The starting design was a 93-residue minibinder that sat mainly against the helices of its target, a plasmid stabilization protein from Desulfobacterales.

Target sequence: MPPVKLVHTCKAEDDPDSIFAYIAEDSSANAFNYIDRMQSAIENLIISPCMGVSCKAKGTDRDCGVLIFEKYLIFYQLDEDDNEITILRILHGSKKYQDLLK

Starting binder: QPLEQIPSSQLTPEQLRERERGEFAAPPGPKLAPGEDDPEVRRIRAEGEAKRRELFDAGASIEELIAERRAFSKRRADALVAYEAEQKAKRAQ

Backbone model:
Amino acid sequence: MPPVKLVHTCKAEDDPDSIFAYIAEDSSANAFNYIDRMQSAIENLIISPCMGVSCKAKGTDRDCGVLIFEKYLIFYQLDEDDNEITILRILHGSKKYQDLLK
Amino acid sequence: QPLEQIPSSQLTPEQLRERERGEFAAPPGPKLAPGEDDPEVRRIRAEGEAKRRELFDAGASIEELIAERRAFSKRRADALVAYEAEQKAKRAQ
């Protein structure tokens, strides 16, 4: 059984930075706590990689999964052959995220 | 009525920002984080909390805080991957 790999695209690494910076304008402690909770939701994918819903159910024709954390959508892909989870993007549900998923 | 009770489609952009501030401040619901029962995962999480307290006390810049956020996210994910690999090996015995 190969170990699970959890990786992020460059954009997926940047997405939490924008969220963090926004919250940190009011409270750095709250920014860390919020991102910690989001990270825990992402880490549940290590335990249950198929827990998300299909990206097609969210109006995109991309073959991916989406995990919902509060108002944010966490888009990811699972490569079952390599046992690898790639976080693609972390976007607010109010955005036109279909255009942002290339 | 409180902003949390109003549907998002009925809020101005300014009201949405105000509600988001409240949501960011709210404590998480009762939920055990993955791997919380593993001493190494707990140690890494405690180390991260100590490091952020040092950065707060030193008046760290936003760039320094973001660097710690990225580093901590990686450290805790790596620890959980190792923990889960260990648990799977035990279940296979």
């Amino acid at each position: 059984m190969p170990p699970v790999k959890l990786v992020h695209t460059c954009k997926a690494e940047d997405d939490p930075d924008s969220i963090f910076a926004y919250i940190a304008e009011d409270s750095s402690a709250n920014a860390f706590n919020y991102i910690d909770r989001m990270q825990s939701a992402i880490e549940n994918l290590i335990i249950s990689p198929c827990m998300g819903v299909s990206c097609k159910a969210k109006g995109t024709d991309r073959d991916c999964g989406v995990l919902i954390f509060e108002k944010y959508l966490i888009f990811y892909q699972l490569d079952e052959d390599d046992n690898e989870i790639t976080i693609l993007r972390i976007l607010h549900g109010s955005k036109k995220y279909q255009d942002l998923l290339k | 009525q409180p902003l949390e009770q109003i549907p998002s489609s009925q809020l101005t952009p300014e009201q949405l920002r105000e509600r988001e501030r409240g949501e960011f401040a709210a404590p998480p619901g009762p939920k055990l984080a993955p791997g919380e029962d593993d001493p190494e995962v707990r140690r890494i999480r405690a180390e991260g909390e100590a490091k952020r307290r040092e950065l707060f006390d030193a008046g760290a810049s936003i760039e320094e805080l973001i660097a710690e956020r990225r580093a901590f996210s990686k450290r805790r994910a790596d620890a959980l991957v190792a923990y889960e690999a260990e648990q799977k090996a035990k279940r296979a015995q």

The binder's third helix supplied much of the interface. Its I62, L65 and I66 gathered around target F20, while its R69, R70 and R76 paired with acidic side chains. The first helix lay against target Y22 and its neighbours. All structures and binding effects described here were computed, not measured.

## Variant 1: E23Q

Binder E23, in the first helix, formed a salt bridge with target K71. The predicted effect of glutamine was positive, and this became the running best. The pose shifted: the backbone of Q23 hydrogen-bonded to target N33, binder E20 reached target S27 and S28, and binder R19 left the like charge of target K71. Removing the negative charge may have let the helix settle in a more favorable place.

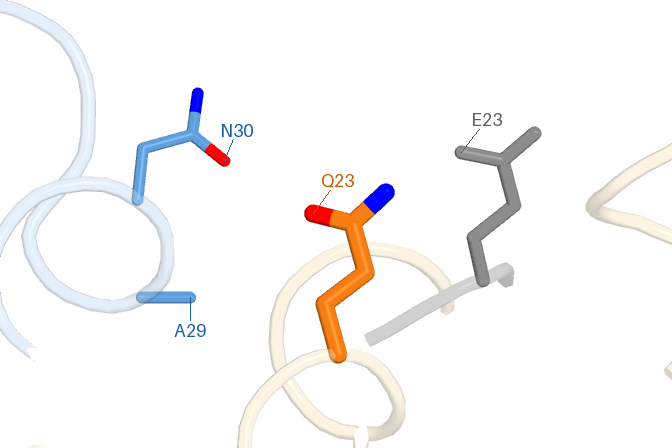
E23Q near target A29 and N30, with the old binder overlaid on the new pose (old side chain gray, new orange, target blue). Only one of the repeated predictions is pictured each time, with dashes for its possible hydrogen bonds; only those that persist from model to model count as bonds in the text.

## Variant 2: L65R

Binder L65, in the third helix, rested against target F20 and F32. Arginine had a strongly negative predicted effect, leaving no reliable pose. A charge was probably hard to accommodate against those aromatic rings.

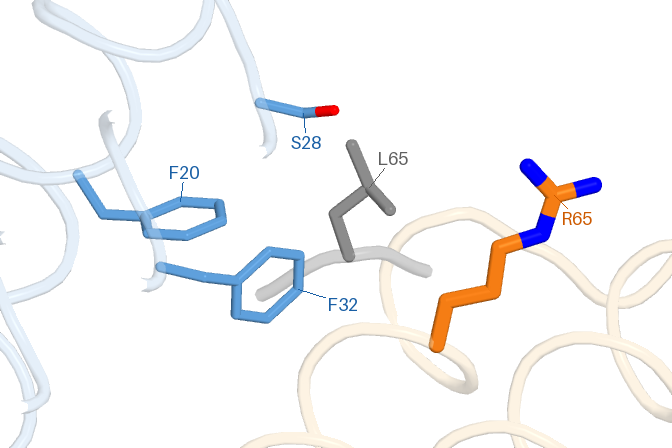
L65R overlaid on the earlier pose, with target F20, S28 and F32.

## Variant 3: F24H/R70L

Binder F24 touched target S28, A29 and F32, while binder R70 formed salt bridges with target D14 and D17 and hydrogen-bonded to the E13 backbone. The predicted effect was strongly negative. The binder could not be placed with confidence, which might reflect the more polar ring, the lost charge or both.

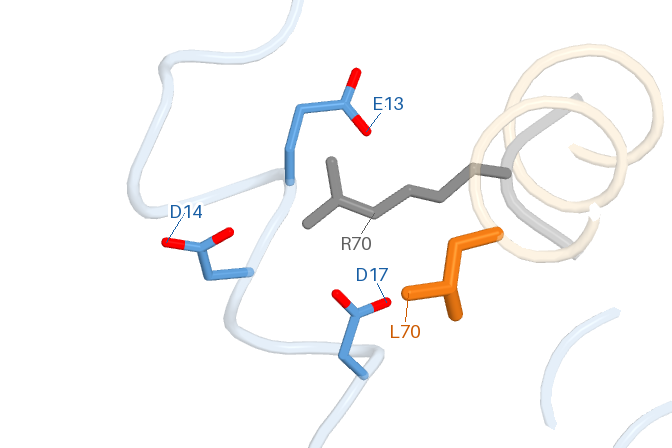
R70L overlaid on the earlier pose, with target E13, D14 and D17.

## Variant 4: E20D/F24L

Both mutations shrank first-helix side chains: E20 hydrogen-bonded to target S28 and the backbone of S28 and A29, and F24 covered those residues and target F32. Together they had a large negative predicted effect. D20 only grazed the target, and L24 kept just target A29, suggesting that one or both lacked the necessary reach.

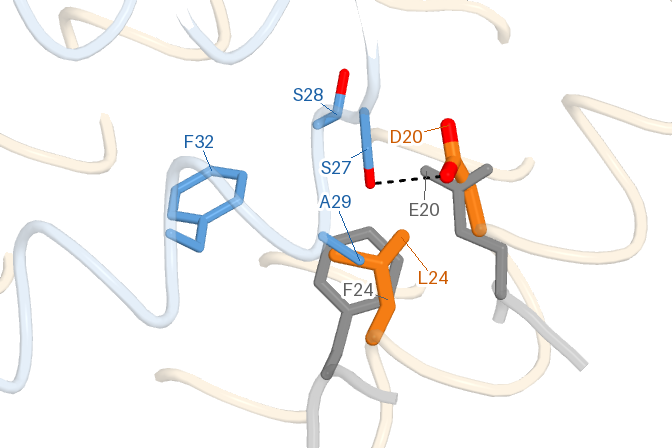
E20D/F24L beside target S27, S28, A29 and F32.

## Variant 5: E20P/R76E

Binder E20 held the target around S28, and binder R76 formed a salt bridge with target E43. The predicted effect was sharply negative. In a shifted pose, P20 made no lasting contact and E76 faced the like charge of target E43. Lost hydrogen bonds and repulsion were both plausible causes.

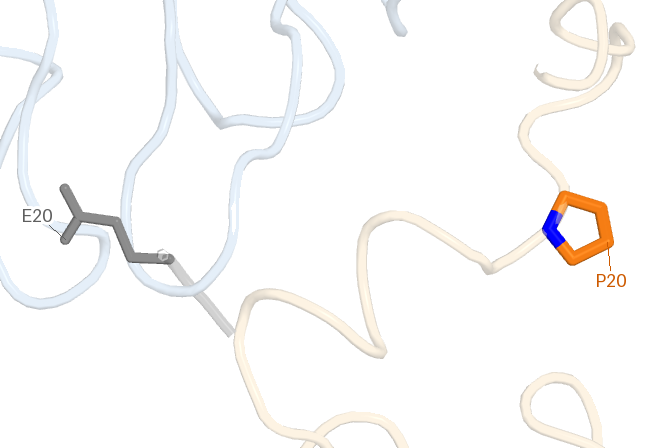
E20P with the old binder overlaid on the new pose and no target residue near enough to draw.

## Variant 6: A77K/V81I

Late in the third helix, A77 lightly brushed target L6, Q39 and E43, and V81 skimmed target V4, L6 and I46. Enlarging both had a neutral predicted effect, so neither mutation was kept. K77 met target L6 and hydrogen-bonded to its backbone, while I81 remained peripheral. The cost of partly burying lysine may have offset its new contacts.

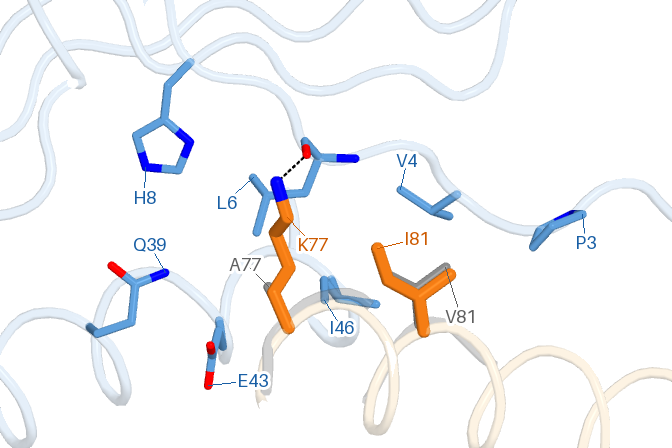
A77K/V81I among target P3, V4, L6, H8, Q39, E43 and I46.

## Variant 7: E20W/R70Y

Aromatic residues replaced binder E20, which bonded to target S28 and A29, and binder R70, which paired with target D14 and D17. The predicted effect was heavily negative, and no dependable pose emerged. Presumably the rings could not reproduce the polar contacts at one or both sites.

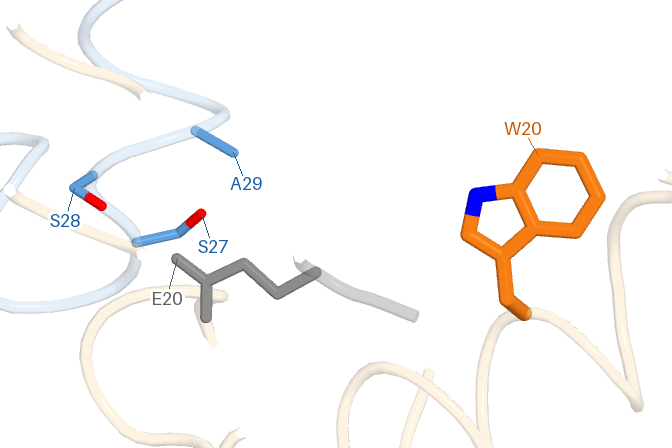
E20W overlaid on the earlier pose, with target S27, S28 and A29.

## Variant 8: F24Y

The ring of binder F24 lay over target S28, A29 and F32. Adding a hydroxyl made essentially no predicted difference, and the running best stood. Y24 hydrogen-bonded to target S28 and the A29 backbone, although binder Q23 lost its bond to target N33. The ring still touched target A29 and F32, which probably explained the tolerance.

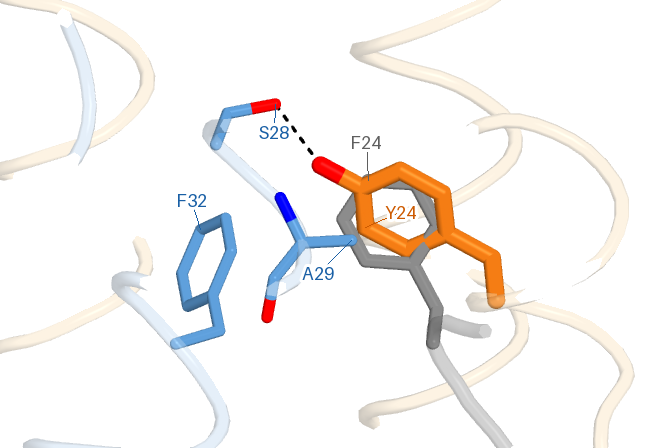
F24Y beside target S28, A29 and F32.

## Variant 9: E20S/L65E

Binder E20 engaged target S27 through A29, and binder L65 sat against target F20 and F32. This pair produced a large negative predicted effect, with no trustworthy placement. Serine may have been too short, and glutamate, like arginine earlier, would have brought charge to an aromatic patch.

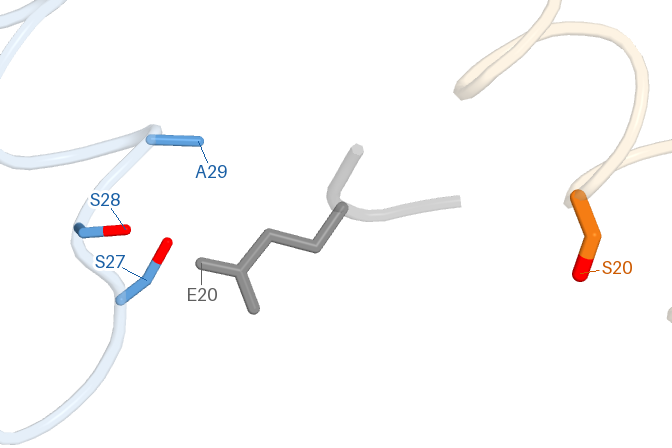
E20S overlaid on the earlier pose, with target S27, S28 and A29.

## Variant 10: Q23L

Binder Q23 bonded to target N33 through its own backbone. With leucine the predicted effect was neutral, so glutamine stayed. L23 leaned on target A29 instead, suggesting that the earlier gain owed more to removing glutamate than to adding an amide.

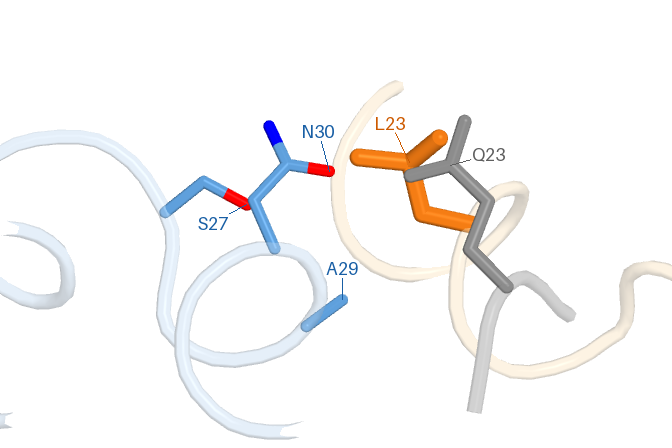
Q23L near target S27, A29 and N30.

## Variant 11: R70A

Binder R70 reached into the target's acidic cluster of E13, D14 and D17. Trimming it to alanine was enough for a strongly negative predicted effect. The pose became uncertain, probably because those charge pairs anchored the helix, which also fitted the variants carrying leucine or tyrosine here.

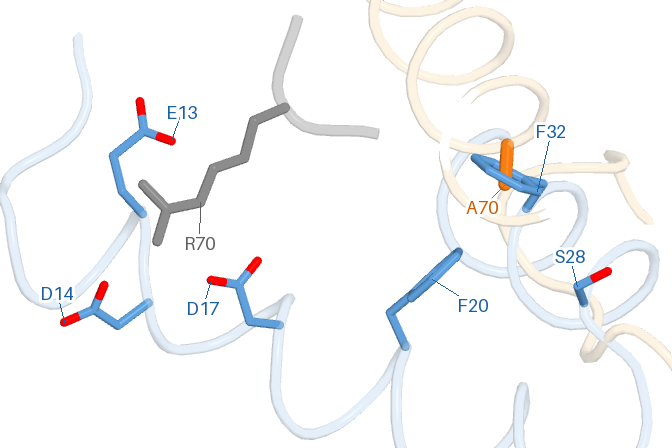
R70A overlaid on the earlier pose, with target residues including E13, D14 and D17.

## Variant 12: Q23N/R69M

Binder Q23 made its backbone bond to target N33, while binder R69 paired with target D17 and lay across target F20, F32 and I35. The predicted effect was neutral, leaving the running best unchanged. N23 kept the backbone bond, and M69 kept the nonpolar contacts and added target P16. Extra packing may have compensated for the lost salt bridge.

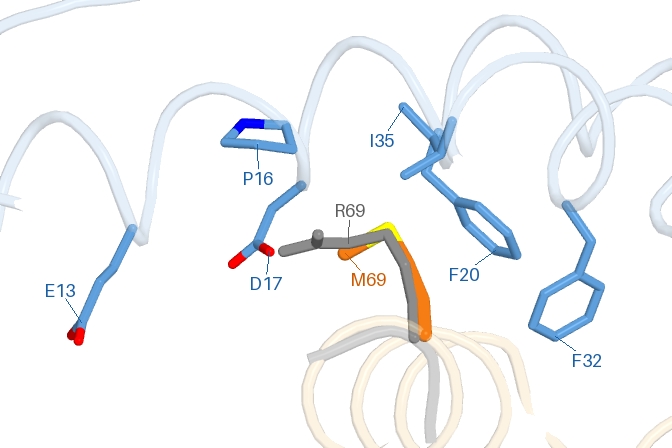
R69M among target E13, P16, D17, F20, F32 and I35.

## Variant 13: L65M/L80R

Binder L65 touched target F20 and F32, and binder L80 touched target E43. The predicted effect was negligible, and the pair was not retained. M65 held both rings and reached target S28, while R80 formed a salt bridge with target E43. Methionine probably fitted where charged residues had not because it remained hydrophobic.

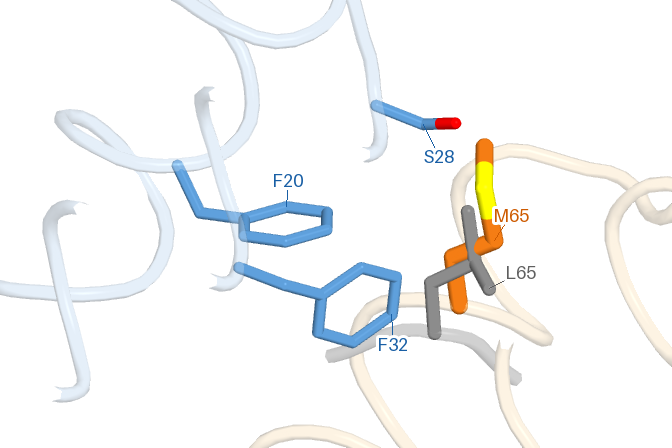
L65M beside target F20, S28 and F32.

## Variant 14: P34E/R69L

P34, in a binder loop, rested on target I47, and binder R69 spanned target D17, F20, F32 and I35. The predicted effect was strongly negative. Both replacements kept the nonpolar partners, but the salt bridge to target D17 disappeared and binder E20 lost its bonds to target S28. The local contacts did not explain so large a drop, though a looser loop or leucine's branched shape might have contributed.

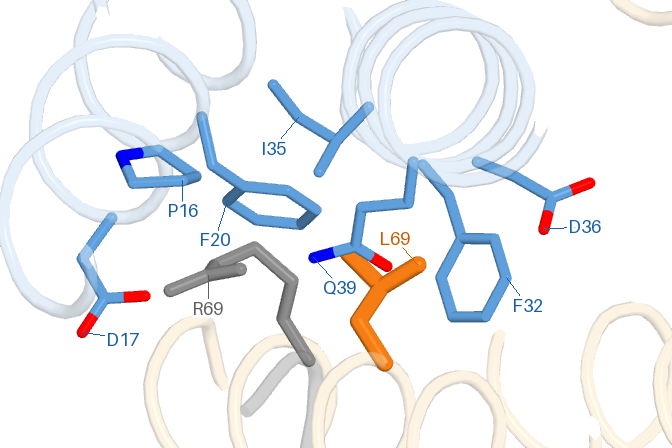
R69L among target residues including D17, F20, F32, I35 and D36.

## Variant 15: E20A/R76Y

Binder E20 hydrogen-bonded around target S28, and binder R76 paired with target E43. Replacing both gave a large negative predicted effect. The binder moved, leaving A20 just brushing target E70 and Y76 against target Q39, while binder F24 slipped off target S28 and A29. Losing either polar attachment could have caused the shift.

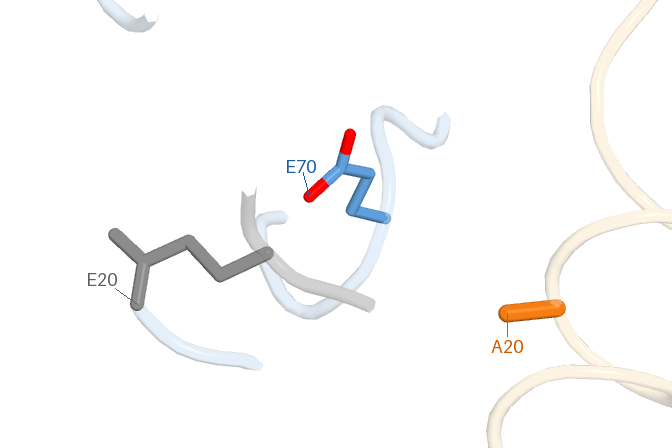
E20A near target E70, with the old binder overlaid on the new pose.

## Variant 16: R69M/A77L

Binder R69 bridged to target D17 beside the F20, F32 and I35 patch, while binder A77 scarcely reached target L6, Q39 and E43. The predicted effect was positive, and both mutations joined the running best. M69 covered the patch plus target P16, and L77 settled against target L6. Since R69M had been neutral alongside Q23N, leucine's packing may have mattered, but neither mutation was tested alone.

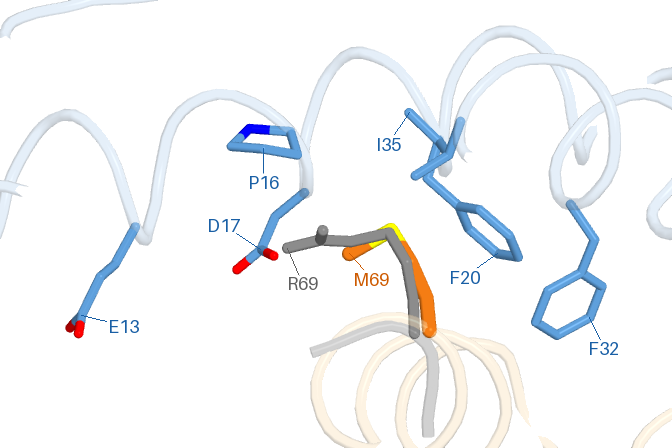
R69M with target E13, P16, D17, F20, F32 and I35.

## What the predictions favored

The best design overall was E23Q/R69M/A77L: QPLEQIPSSQLTPEQLRERERGQFAAPPGPKLAPGEDDPEVRRIRAEGEAKRRELFDAGASIEELIAEMRAFSKRRLDALVAYEAEQKAKRAQ

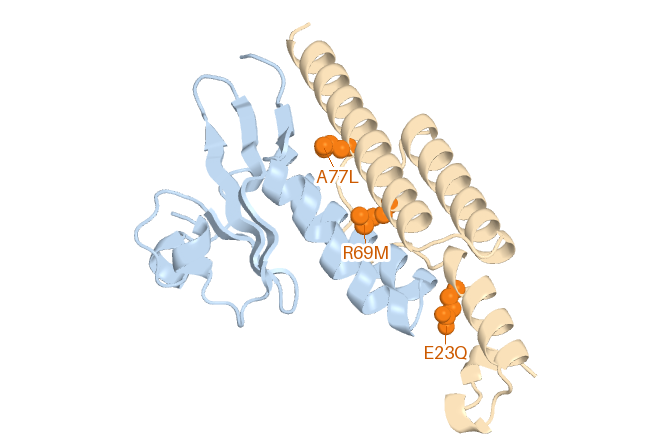
The final complex, with the target pale blue, the binder pale orange and the E23Q/R69M/A77L side chains as orange spheres.

The predictions favored a hydrophobic center flanked by polar anchors. Against target F20 and F32, binder position 65 suited leucine or methionine, and 69 suited methionine or arginine. Binder R70, facing target E13, D14 and D17, was the clearest anchor. Around target S28 and A29, the preferred designs carried glutamate at binder position 20, phenylalanine or tyrosine at 24, and an uncharged residue at 23. They also kept binder R76 near target E43, and the best placed leucine at 77 against target L6.

The clearest things to avoid were charge at binder position 65 and loss of R70. The predictions also disfavored replacing E20 or R76, putting histidine or leucine at 24, and P34E/R69L, although that evidence came entirely from paired mutations.